# Minibinder mutations against a DUF3846 domain-containing protein

The target is a DUF3846 domain-containing protein from Clostridia.

Target sequence: MNNTIPFHSATHAPQITVDVNILSMLKQAASCLTEMASENVYLAAIGPDMELTIIMEEDAPSVLPCFDEGDALISVKGAPLFISYNPAQVLKLAGKRYLTGPVIFYRTDGHSTIVSLTVEDIYRFQTYLEDHSTTLMADGQKLTCICID

Starting minibinder: RLRVRYLGKLTPRALEVFRDLRAEAYRLARRSSGAVARRYFEIADDADPESNSLDGAINFPEALADLVGVPF

Structure prediction before any mutation:
């Protein structure tokens, strides 16, 4: 959100008498959020409940212990976006692979440096999950997982 | 659509700023009535800066700006 206030005033007073204190407080809050966004690298994690959670990069190994190994990755076509998973938590069924464990979605700068996800990246991963989530039955229990084939 | 959560904590400075903004929203709620008051209470209640989840806090300034009638 930018700081420009675009008014189309056909009225005289009441719509421009905004409390100056509240405007200052809102600007401070916006500054804090901007600083937090620029000072940290944000990734997305998917847990067993299929909830997309935004996390800091420093927390990635707590969610996915093998994250730093870099071996189990799926690249997203046409973008520097990646899906990191645990290769020990993959189910193969009928010629398809299903991720059954924690998953991390992240962006790079086009090289090896991880950078924060954008809002558009988050929407793209939400769409990916909507298109690739499935529920399998294993020994009478529902197993929600991500089909990657 | 799948839910998106934001986990983490506000920095100490941001925590102070968000506590103050939340208190102001409650003050506006008490001076309002009907649906407007309920909306102020809703966004302020949802914006707990001490929460393990930042969902409410991240969206709070924009929601409040909308209720007050300013761009954000």
């Amino acid at each position: 959100m930018n700081n420009t206030i675009p008014f189309h005033s056909a009225t005289h007073a009441p719509q421009i008498t905004v409390d100056v204190n509240i405007l200052s407080m809102l600007k401070q809050a916006a500054s804090c959020l901007t600083e937090m966004a620029s000072e940290n690298v944000y990734l997305a994690a998917i847990g067993p409940d299929m909830e997309l959670t935004i996390i800091m990069e420093e927390d990635a190994p707590s969610v996915l212990p093998c994250f730093d190994e870099g071996d189990a990755l799926i690249s997203v076509k046409g973008a520097p976006l990646f899906i990191s998973y645990n290769p020990a938590q993959v189910l193969k069924l009928a010629g398809k692979r299903y991720l059954t464990g924690p998953v991390i979605f992240y962006r790079t700068d086009g090289h090896s440096t991880i950078v924060s996800l954008t809002v558009e990246d988050i929407y793209r991963f939400q769409t990916y999950l909507e298109d690739h989530s499935t529920t399998l039955m294993a020994d009478g229990q529902k197993l929600t997982c991500i089909c990657i084939d | 659509r799948l839910r998106v959560r934001y986990l983490g904590k506000l920095t100490p400075r941001a925590l102070e700023v968000f506590r103050d903004l939340r208190a102001e929203a409650y003050r506006l709620a008490r001076r309002s009535s009907g649906a407007v008051a309920r909306r102020y209470f809703e966004i302020a209640d949802d914006a707990d800066p001490e929460s393990n989840s930042l969902d409410g806090a991240i969206n709070f300034p924009e929601a409040l700006a909308d209720l007050v009638g300013v761009p954000f």

All structures and binding outcomes here are computed predictions, not measurements.

## Trial 1

Phe18Tyr/Val68Leu is predicted to impair binding relative to the starting design. In that design, binder Phe18 in helix 1 rests against target Ala29 and Leu33, and Val68 in helix 3 meets target Ile22. The variant has no reliable modelled pose. A hydroxyl in a nonpolar patch or the bulkier leucine could be responsible.

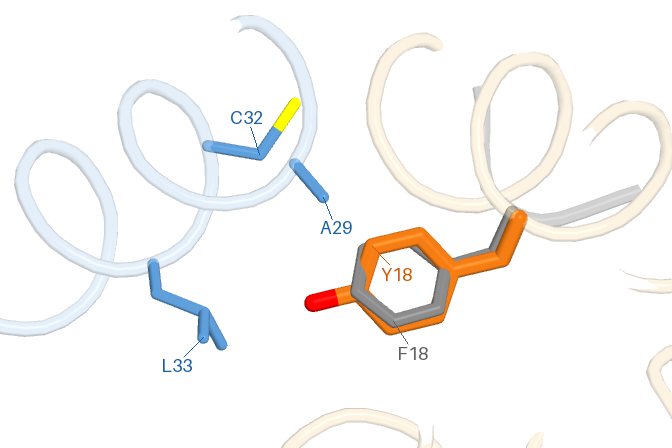
Phe18Tyr near target Ala29, Cys32 and Leu33, with the old side chain gray, the new one orange and target residues blue. Throughout, dashed lines are the polar contacts of just the one model drawn; the text goes by what most predictions agree on, which may be fewer bonds.

## Trial 2

Leu2Gln/Leu7Glu/Leu64Ile leaves predicted affinity about the same. Binder loop position 2 loses its contact with target Leu129 but keeps a backbone hydrogen bond to Gln126. In the binder's strand, Glu7 still touches target Thr53 and pairs with the Ile54 backbone. Ile64 in helix 3 adds target Ile22 to the existing Leu26 contact. Backbone bonds need no particular side chain, which may explain the tolerance. The starting design remains the running best.

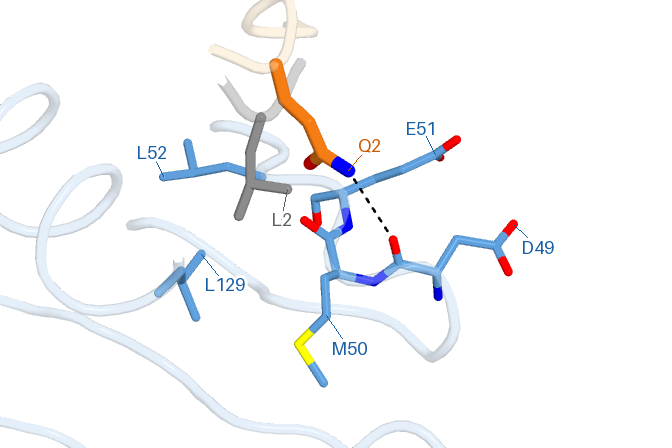
Leu2Gln near target Glu51, Leu52 and Leu129.

## Trial 3

The calculation strongly disfavors Glu24Asp/Ile58Ala/Leu64Lys. Originally, binder Glu24 in helix 1 lies against target Ile22 and Met25, near the like-charged Asp19. In helix 3, Ile58 grazes target Leu33 and Leu64 contacts Leu26. The variant cannot be placed with confidence. Putting lysine against a leucine while shortening two other side chains plausibly undermines the hydrophobic face.

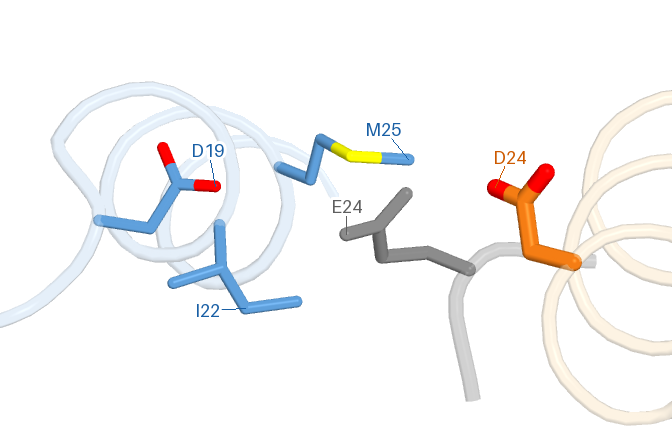
Glu24Asp, laid onto the earlier design's pose, near target Asp19, Ile22 and Met25.

## Trial 4

Leu7Glu/Leu28Gln/Pro61Leu gives a predicted gain and becomes the running best. Binder Glu7 preserves the strand contacts. In helix 1, Leu28 had no lasting contact, whereas Gln28 hydrogen-bonds to target Asp19 and touches Ile22. In helix 3, Pro61 met only target Ala29, while Leu61 also reaches Leu26, Ala30 and Leu33.

The pose shifts, and binder Arg31 forms a salt bridge with target Asp19. An amide suits that acidic site, and leucine offers more nonpolar surface and better helix geometry than proline. Either may contribute, but neither is tested alone.

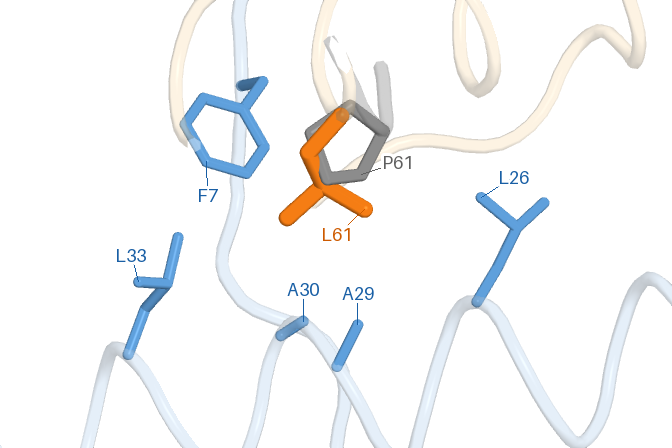
Pro61Leu near target Leu26, Ala29, Ala30 and Leu33.

## Trial 5

Predicted affinity is higher with Leu2Gln/Ala25Leu, and both mutations are carried forward. Binder Gln2 again keeps the backbone hydrogen bond to target Gln126 and gives up Leu129. Leu25 in helix 1 only brushes target Ile22, as alanine did. Binder Leu67 gains target Ile16, while the Arg31 salt bridge and Val70's contact with target Leu23 disappear. These contacts do not clearly explain the gain.

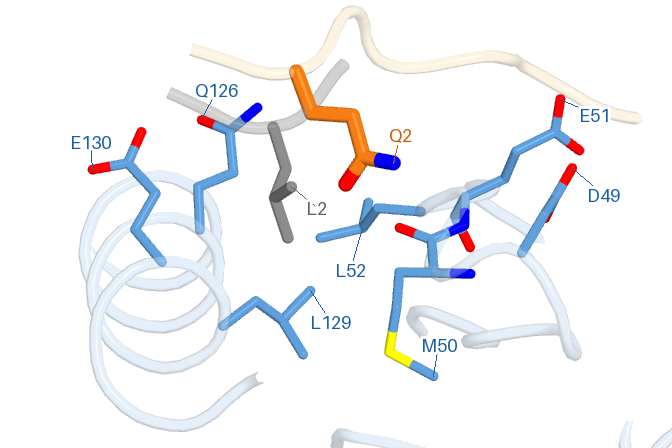
Leu2Gln near target Leu52, Gln126 and Leu129.

## Trial 6

Ile58Arg/Gly69Ala is computed to be unfavorable. Binder Ile58 lies against target Phe7 in the running best, but Arg58 merely skims Leu33. Loop residue Gly69 lightly touches target Ala13 and Pro14, and alanine there makes no lasting contact. Binder Arg5 also loses its salt bridge to target Glu51 and its backbone pairing with Leu52. A charge at a nonpolar site may be the cause, though losing glycine's flexibility could matter too.

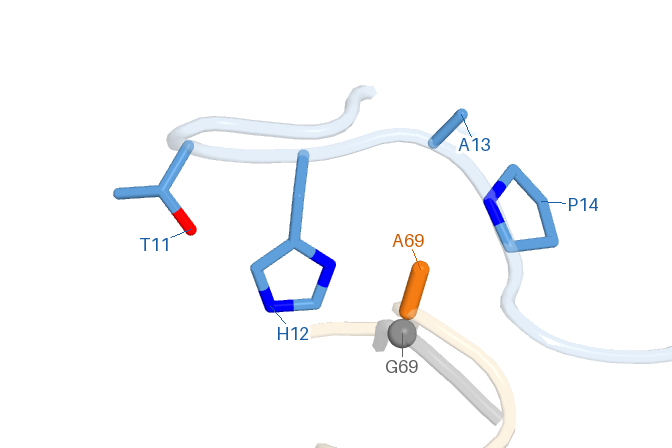
Gly69Ala near target Thr11, His12, Ala13 and Pro14.

## Trial 7

Asp66Glu/Leu67Phe makes little predicted difference and is not kept. In binder helix 3, position 66 loses its faint contacts with target Ala10 and Gln15. Phe67 retains leucine's contact with target Ile16 but not its backbone hydrogen bond to Gln15. This target loop appears to accept either hydrophobic side chain.

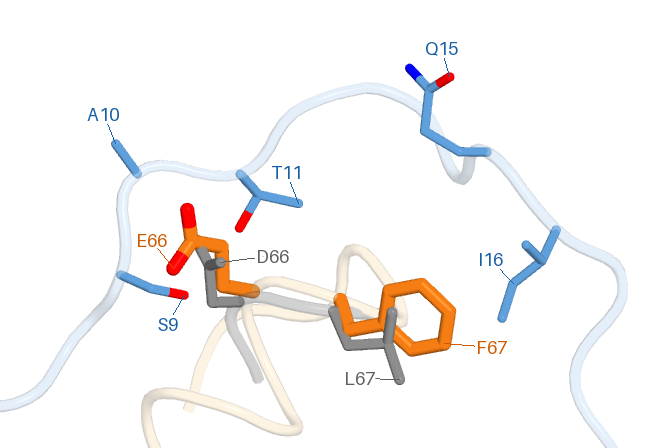
Asp66Glu/Leu67Phe near target Ala10, Gln15 and Ile16.

## Trial 8

The calculation is essentially indifferent to Gln2Arg/Phe72Tyr, so the running best stands. Binder Arg2 loses the hydrogen bond to target Gln126. At the other terminus, Phe72 rested on target Phe7, while Tyr72 only grazes Ala30. The salt bridge from binder Arg13 to target Glu35 also goes. These contacts seem dispensable in this design.

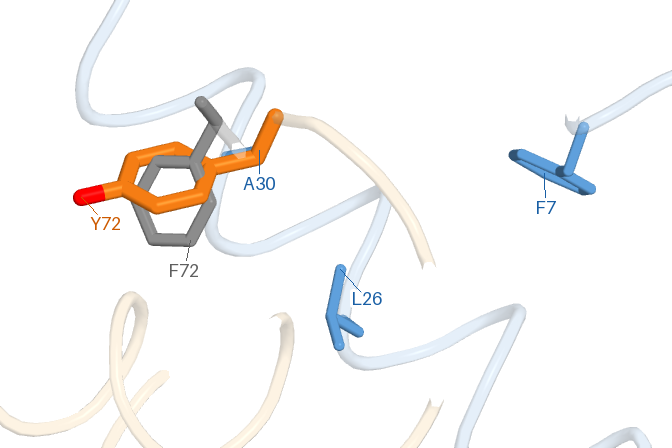
Phe72Tyr near target Phe7, Leu26 and Ala30.

## Trial 9

With Lys9Phe/Glu62Gln, predicted binding holds roughly level, and neither mutation is adopted. Binder loop position 9 scarcely reaches target Met36 with either side chain, so the aromatic ring finds little to cover. In helix 3, Glu62 touches target His8 and hydrogen-bonds to its backbone, whereas Gln62 does the equivalent with Ser9. One polar contact appears to substitute for another.

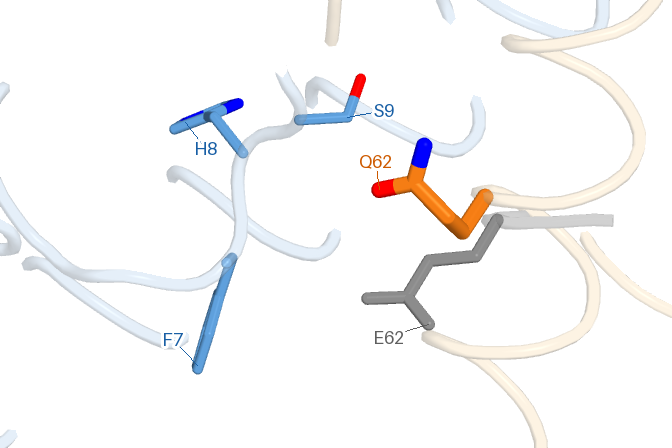
Lys9Phe/Glu62Gln, showing position 62 near target Phe7, His8 and Ser9.

## Trial 10

Ala57Phe is predicted to improve binding and joins the running best. Binder Ala57 in helix 3 has no persistent target contact, but phenylalanine reaches Ala29 and Leu33. As the only mutation, it earns the credit, probably by filling space over this nonpolar stretch of target helix.

Its surroundings adjust. Binder Phe18 loses target Ala29 and Leu10 loses Met36, while Arg13 gains a hydrogen bond to target Ser31 and a contact with Cys32.

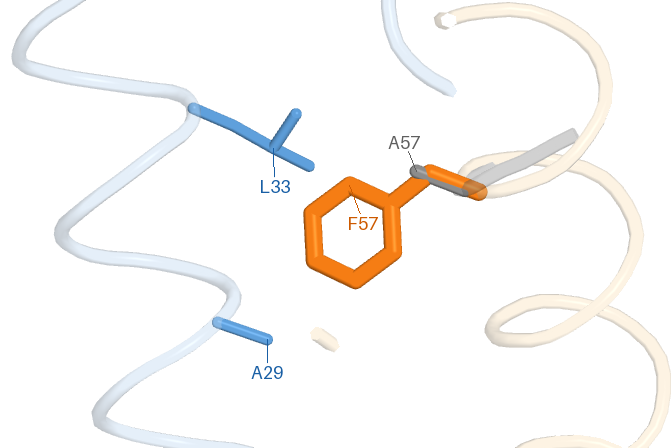
Ala57Phe near target Ala29 and Leu33.

## Trial 11

Ala14Ile/Val36Ile brings a predicted loss. Binder Ala14 in helix 1 sits against target Cys32, and isoleucine extends to Met36 as well. Position 36 in binder helix 2 touches target Ile16 either way. However, binder Thr11 loses target Met36, and Arg13 loses Ser31 and Cys32. Extra bulk at position 14 may displace its neighbors, although the second mutation cannot be excluded.

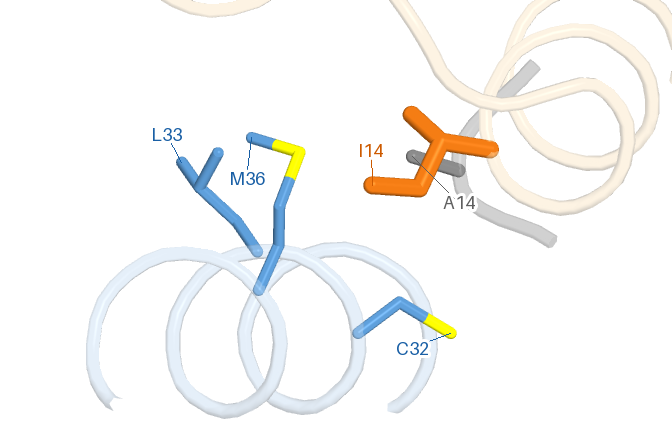
Ala14Ile near target Cys32, Leu33 and Met36.

## Trial 12

Arg5Tyr/Glu62Asp is computed to be about neutral and is set aside. Like arginine, binder Tyr5 pairs with the backbone of target Leu52 and Ile54 and lies against Thr53. Asp62 replaces a light touch on target His8 with a hydrogen bond to Ser9. The strand again seems to depend more on its backbone than on this side chain.

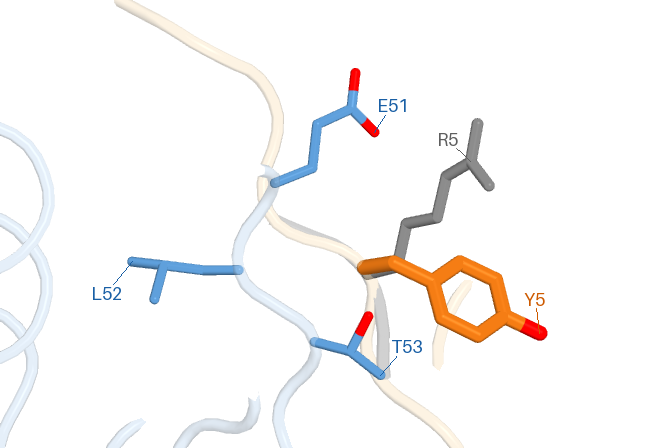
Arg5Tyr near target Glu51, Leu52 and Thr53.

## Trial 13

Predicted affinity is lower for Val17Ile/Leu61Val. Binder Ile17 in helix 1 meets the same target residues as valine: Gln28, Ala29 and Cys32. The shorter Val61 trades target Ala29 for Leu33, and binder Arg13 loses its bond to target Ser31. Both mutations reshape the fit around Ala29, which may be sensitive to size. Valine is also less suited to a helix than leucine.

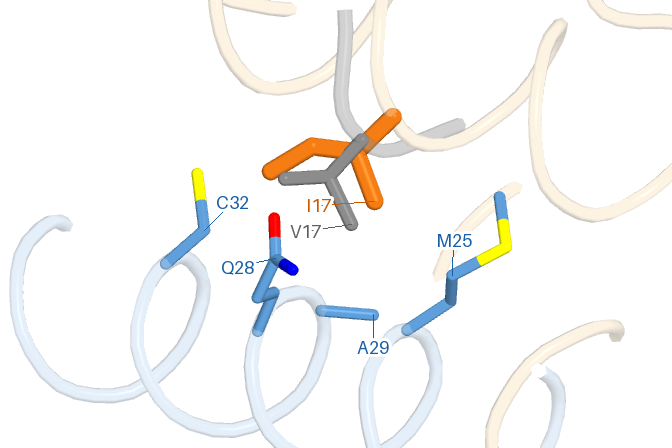
Val17Ile near target Met25, Gln28, Ala29 and Cys32.

## Trial 14

Arg3Glu/Ala14Leu is disfavored by the calculation. Binder loop position 3 loses a marginal contact with target Leu52. Leu14 spreads from target Cys32 to Leu33 and Met36, yet binder Thr11 again loses Met36 and Arg13 its bond to Ser31. Binder Val4 also leaves target Leu52. The resemblance to trial 11 suggests crowding at position 14, though the charge reversal may contribute.

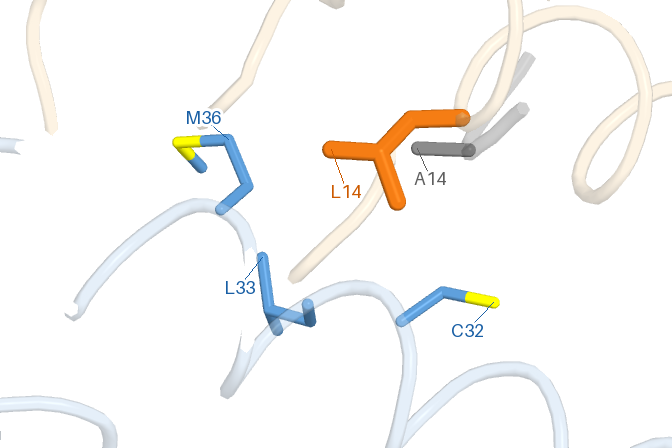
Ala14Leu near target Cys32, Leu33 and Met36.

## Trial 15

Leu21Ile/Ile58Glu produces a large predicted loss. Binder position 21 in helix 1 keeps its contact with target Met25. Ile58 lay against target Phe7 and Leu33, whereas Glu58 loses Phe7 and touches Met1 and Leu33. Binder Gln2 loses its bond to target Gln126, and Val4 and Arg5 lose their hold on Leu52.

A carboxylate is probably costly among these nonpolar residues. Alanine, arginine and glutamate at position 58 all appear in disfavored variants, though always alongside other mutations.

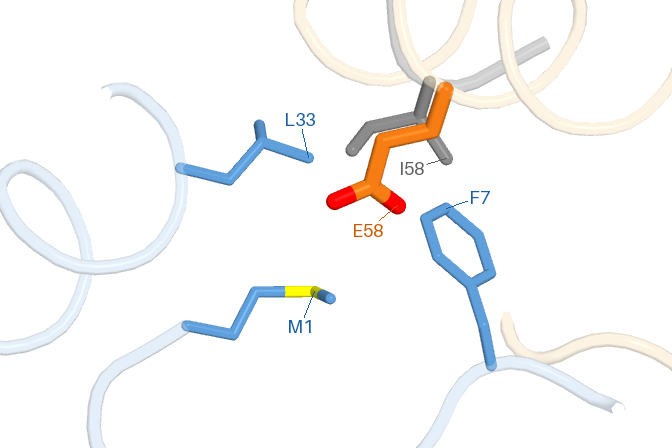
Ile58Glu near target Met1, Phe7 and Leu33.

## Trial 16

Leu54Ala is predicted to impair binding severely. Binder Leu54 in helix 3 contacts both target Phe7 and Met36, while alanine retains only a faint touch on Met36. Binder Thr11, Val68 and Val70 also lose contacts, and new ones from Tyr6 and Leu61 do not compensate. This lone mutation marks position 54 as important, probably because leucine fills the space between the target's N-terminal loop and its helix.

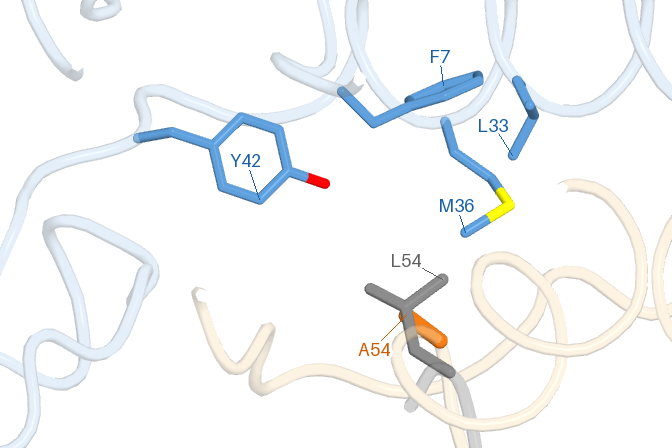
Leu54Ala near target Phe7, Leu33, Met36 and Tyr42.

## Trial 17

The calculation strongly disfavors Ala14Phe. Where binder Ala14 met only target Cys32, the ring also reaches Glu35 and Met36, and the pose shifts. Binder Thr11 loses target Met36, Val4 loses Leu52, and Arg5 loses its backbone pairing with Leu52. Here position 14 changes alone. Together with the isoleucine and leucine variants, this suggests that a larger side chain pushes the binder out of its fit, even while touching more of the target.

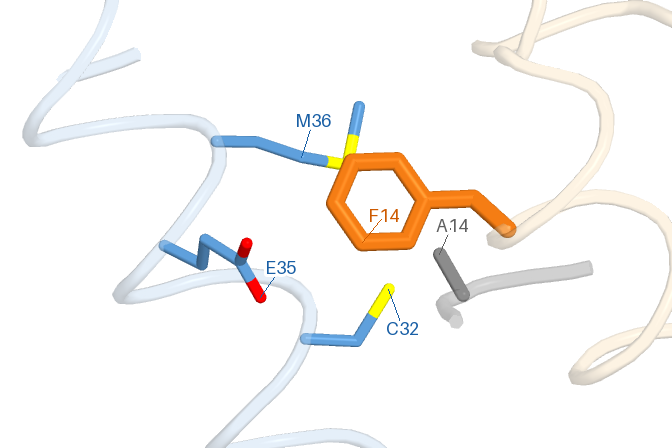
Ala14Phe near target Cys32, Glu35 and Met36.

## Trial 18

Glu7Trp/Arg13Gln/Leu54Ile is computed to be unfavorable. Binder Trp7 keeps the backbone pairing with target Ile54 and the contacts with Thr53 and Ile55, and adds Val63. Gln13 only grazes target Cys32, giving up arginine's hydrogen bond to Ser31 and salt bridge with Glu35. Binder Ile54 keeps target Met36 but loses Phe7, as alanine did. Losses at positions 13 and 54 may outweigh anything the tryptophan adds.

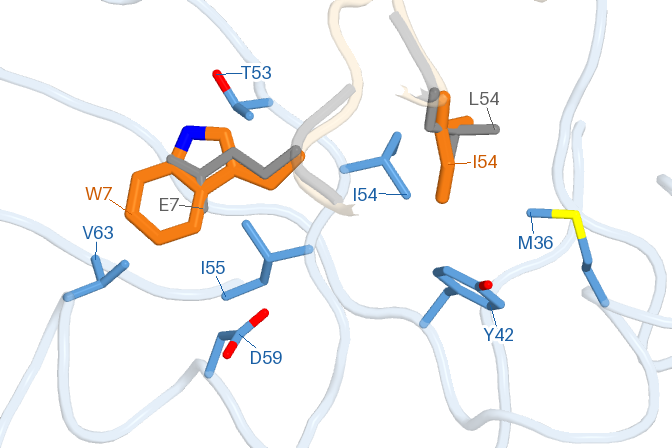
Glu7Trp/Leu54Ile near target Met36, Thr53, Ile54, Ile55 and Val63.

## The best design

The design from trial 10 is the best overall, with a confidently modelled interface and much higher predicted affinity than the start. It carries Leu2Gln/Leu7Glu/Ala25Leu/Leu28Gln/Ala57Phe/Pro61Leu.

Final sequence: RQRVRYEGKLTPRALEVFRDLRAELYRQARRSSGAVARRYFEIADDADPESNSLDGFINFLEALADLVGVPF

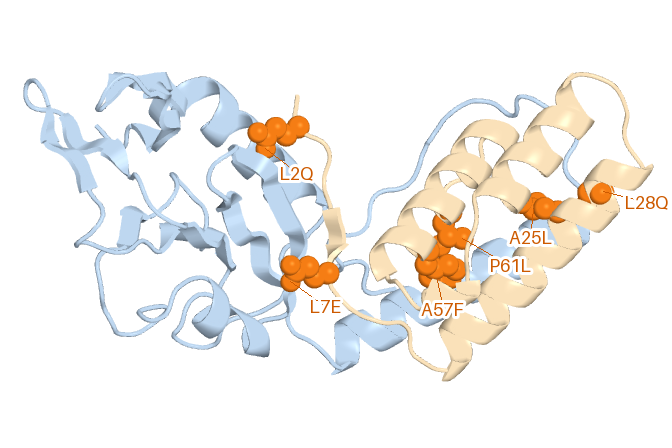
The final complex, with the target pale blue, the binder pale orange and side chains that differ from the start as orange spheres.

## What this target wants

The predictions favor a hydrophobic binder face against the target helix from Ile22 to Met36 and the nearby Phe7. The clearest evidence, from single mutations, supports leucine at binder position 54, phenylalanine at 57 and a small alanine at 14, opposite target Cys32. Combined mutations also support isoleucine at 58, leucine at 61 and 64, and valine at 17.

At the edges, the favored design pairs binder residues 5 and 7 with the backbone of target Leu52 and Ile54, and it tolerates some variety in those side chains. Binder Gln28 supplies a polar partner for target Asp19, and Arg13 does so for Ser31 and Glu35, although their individual value is unresolved. Binder positions 2, 9, 62, 66, 67 and 72 appear permissive.

The predictions argue against enlarging position 14, shrinking position 54 and, less directly, placing charges at 58 or 64. They favor added bulk where there is room, as at 57, and disfavor it where new contacts come at the expense of the surrounding fit.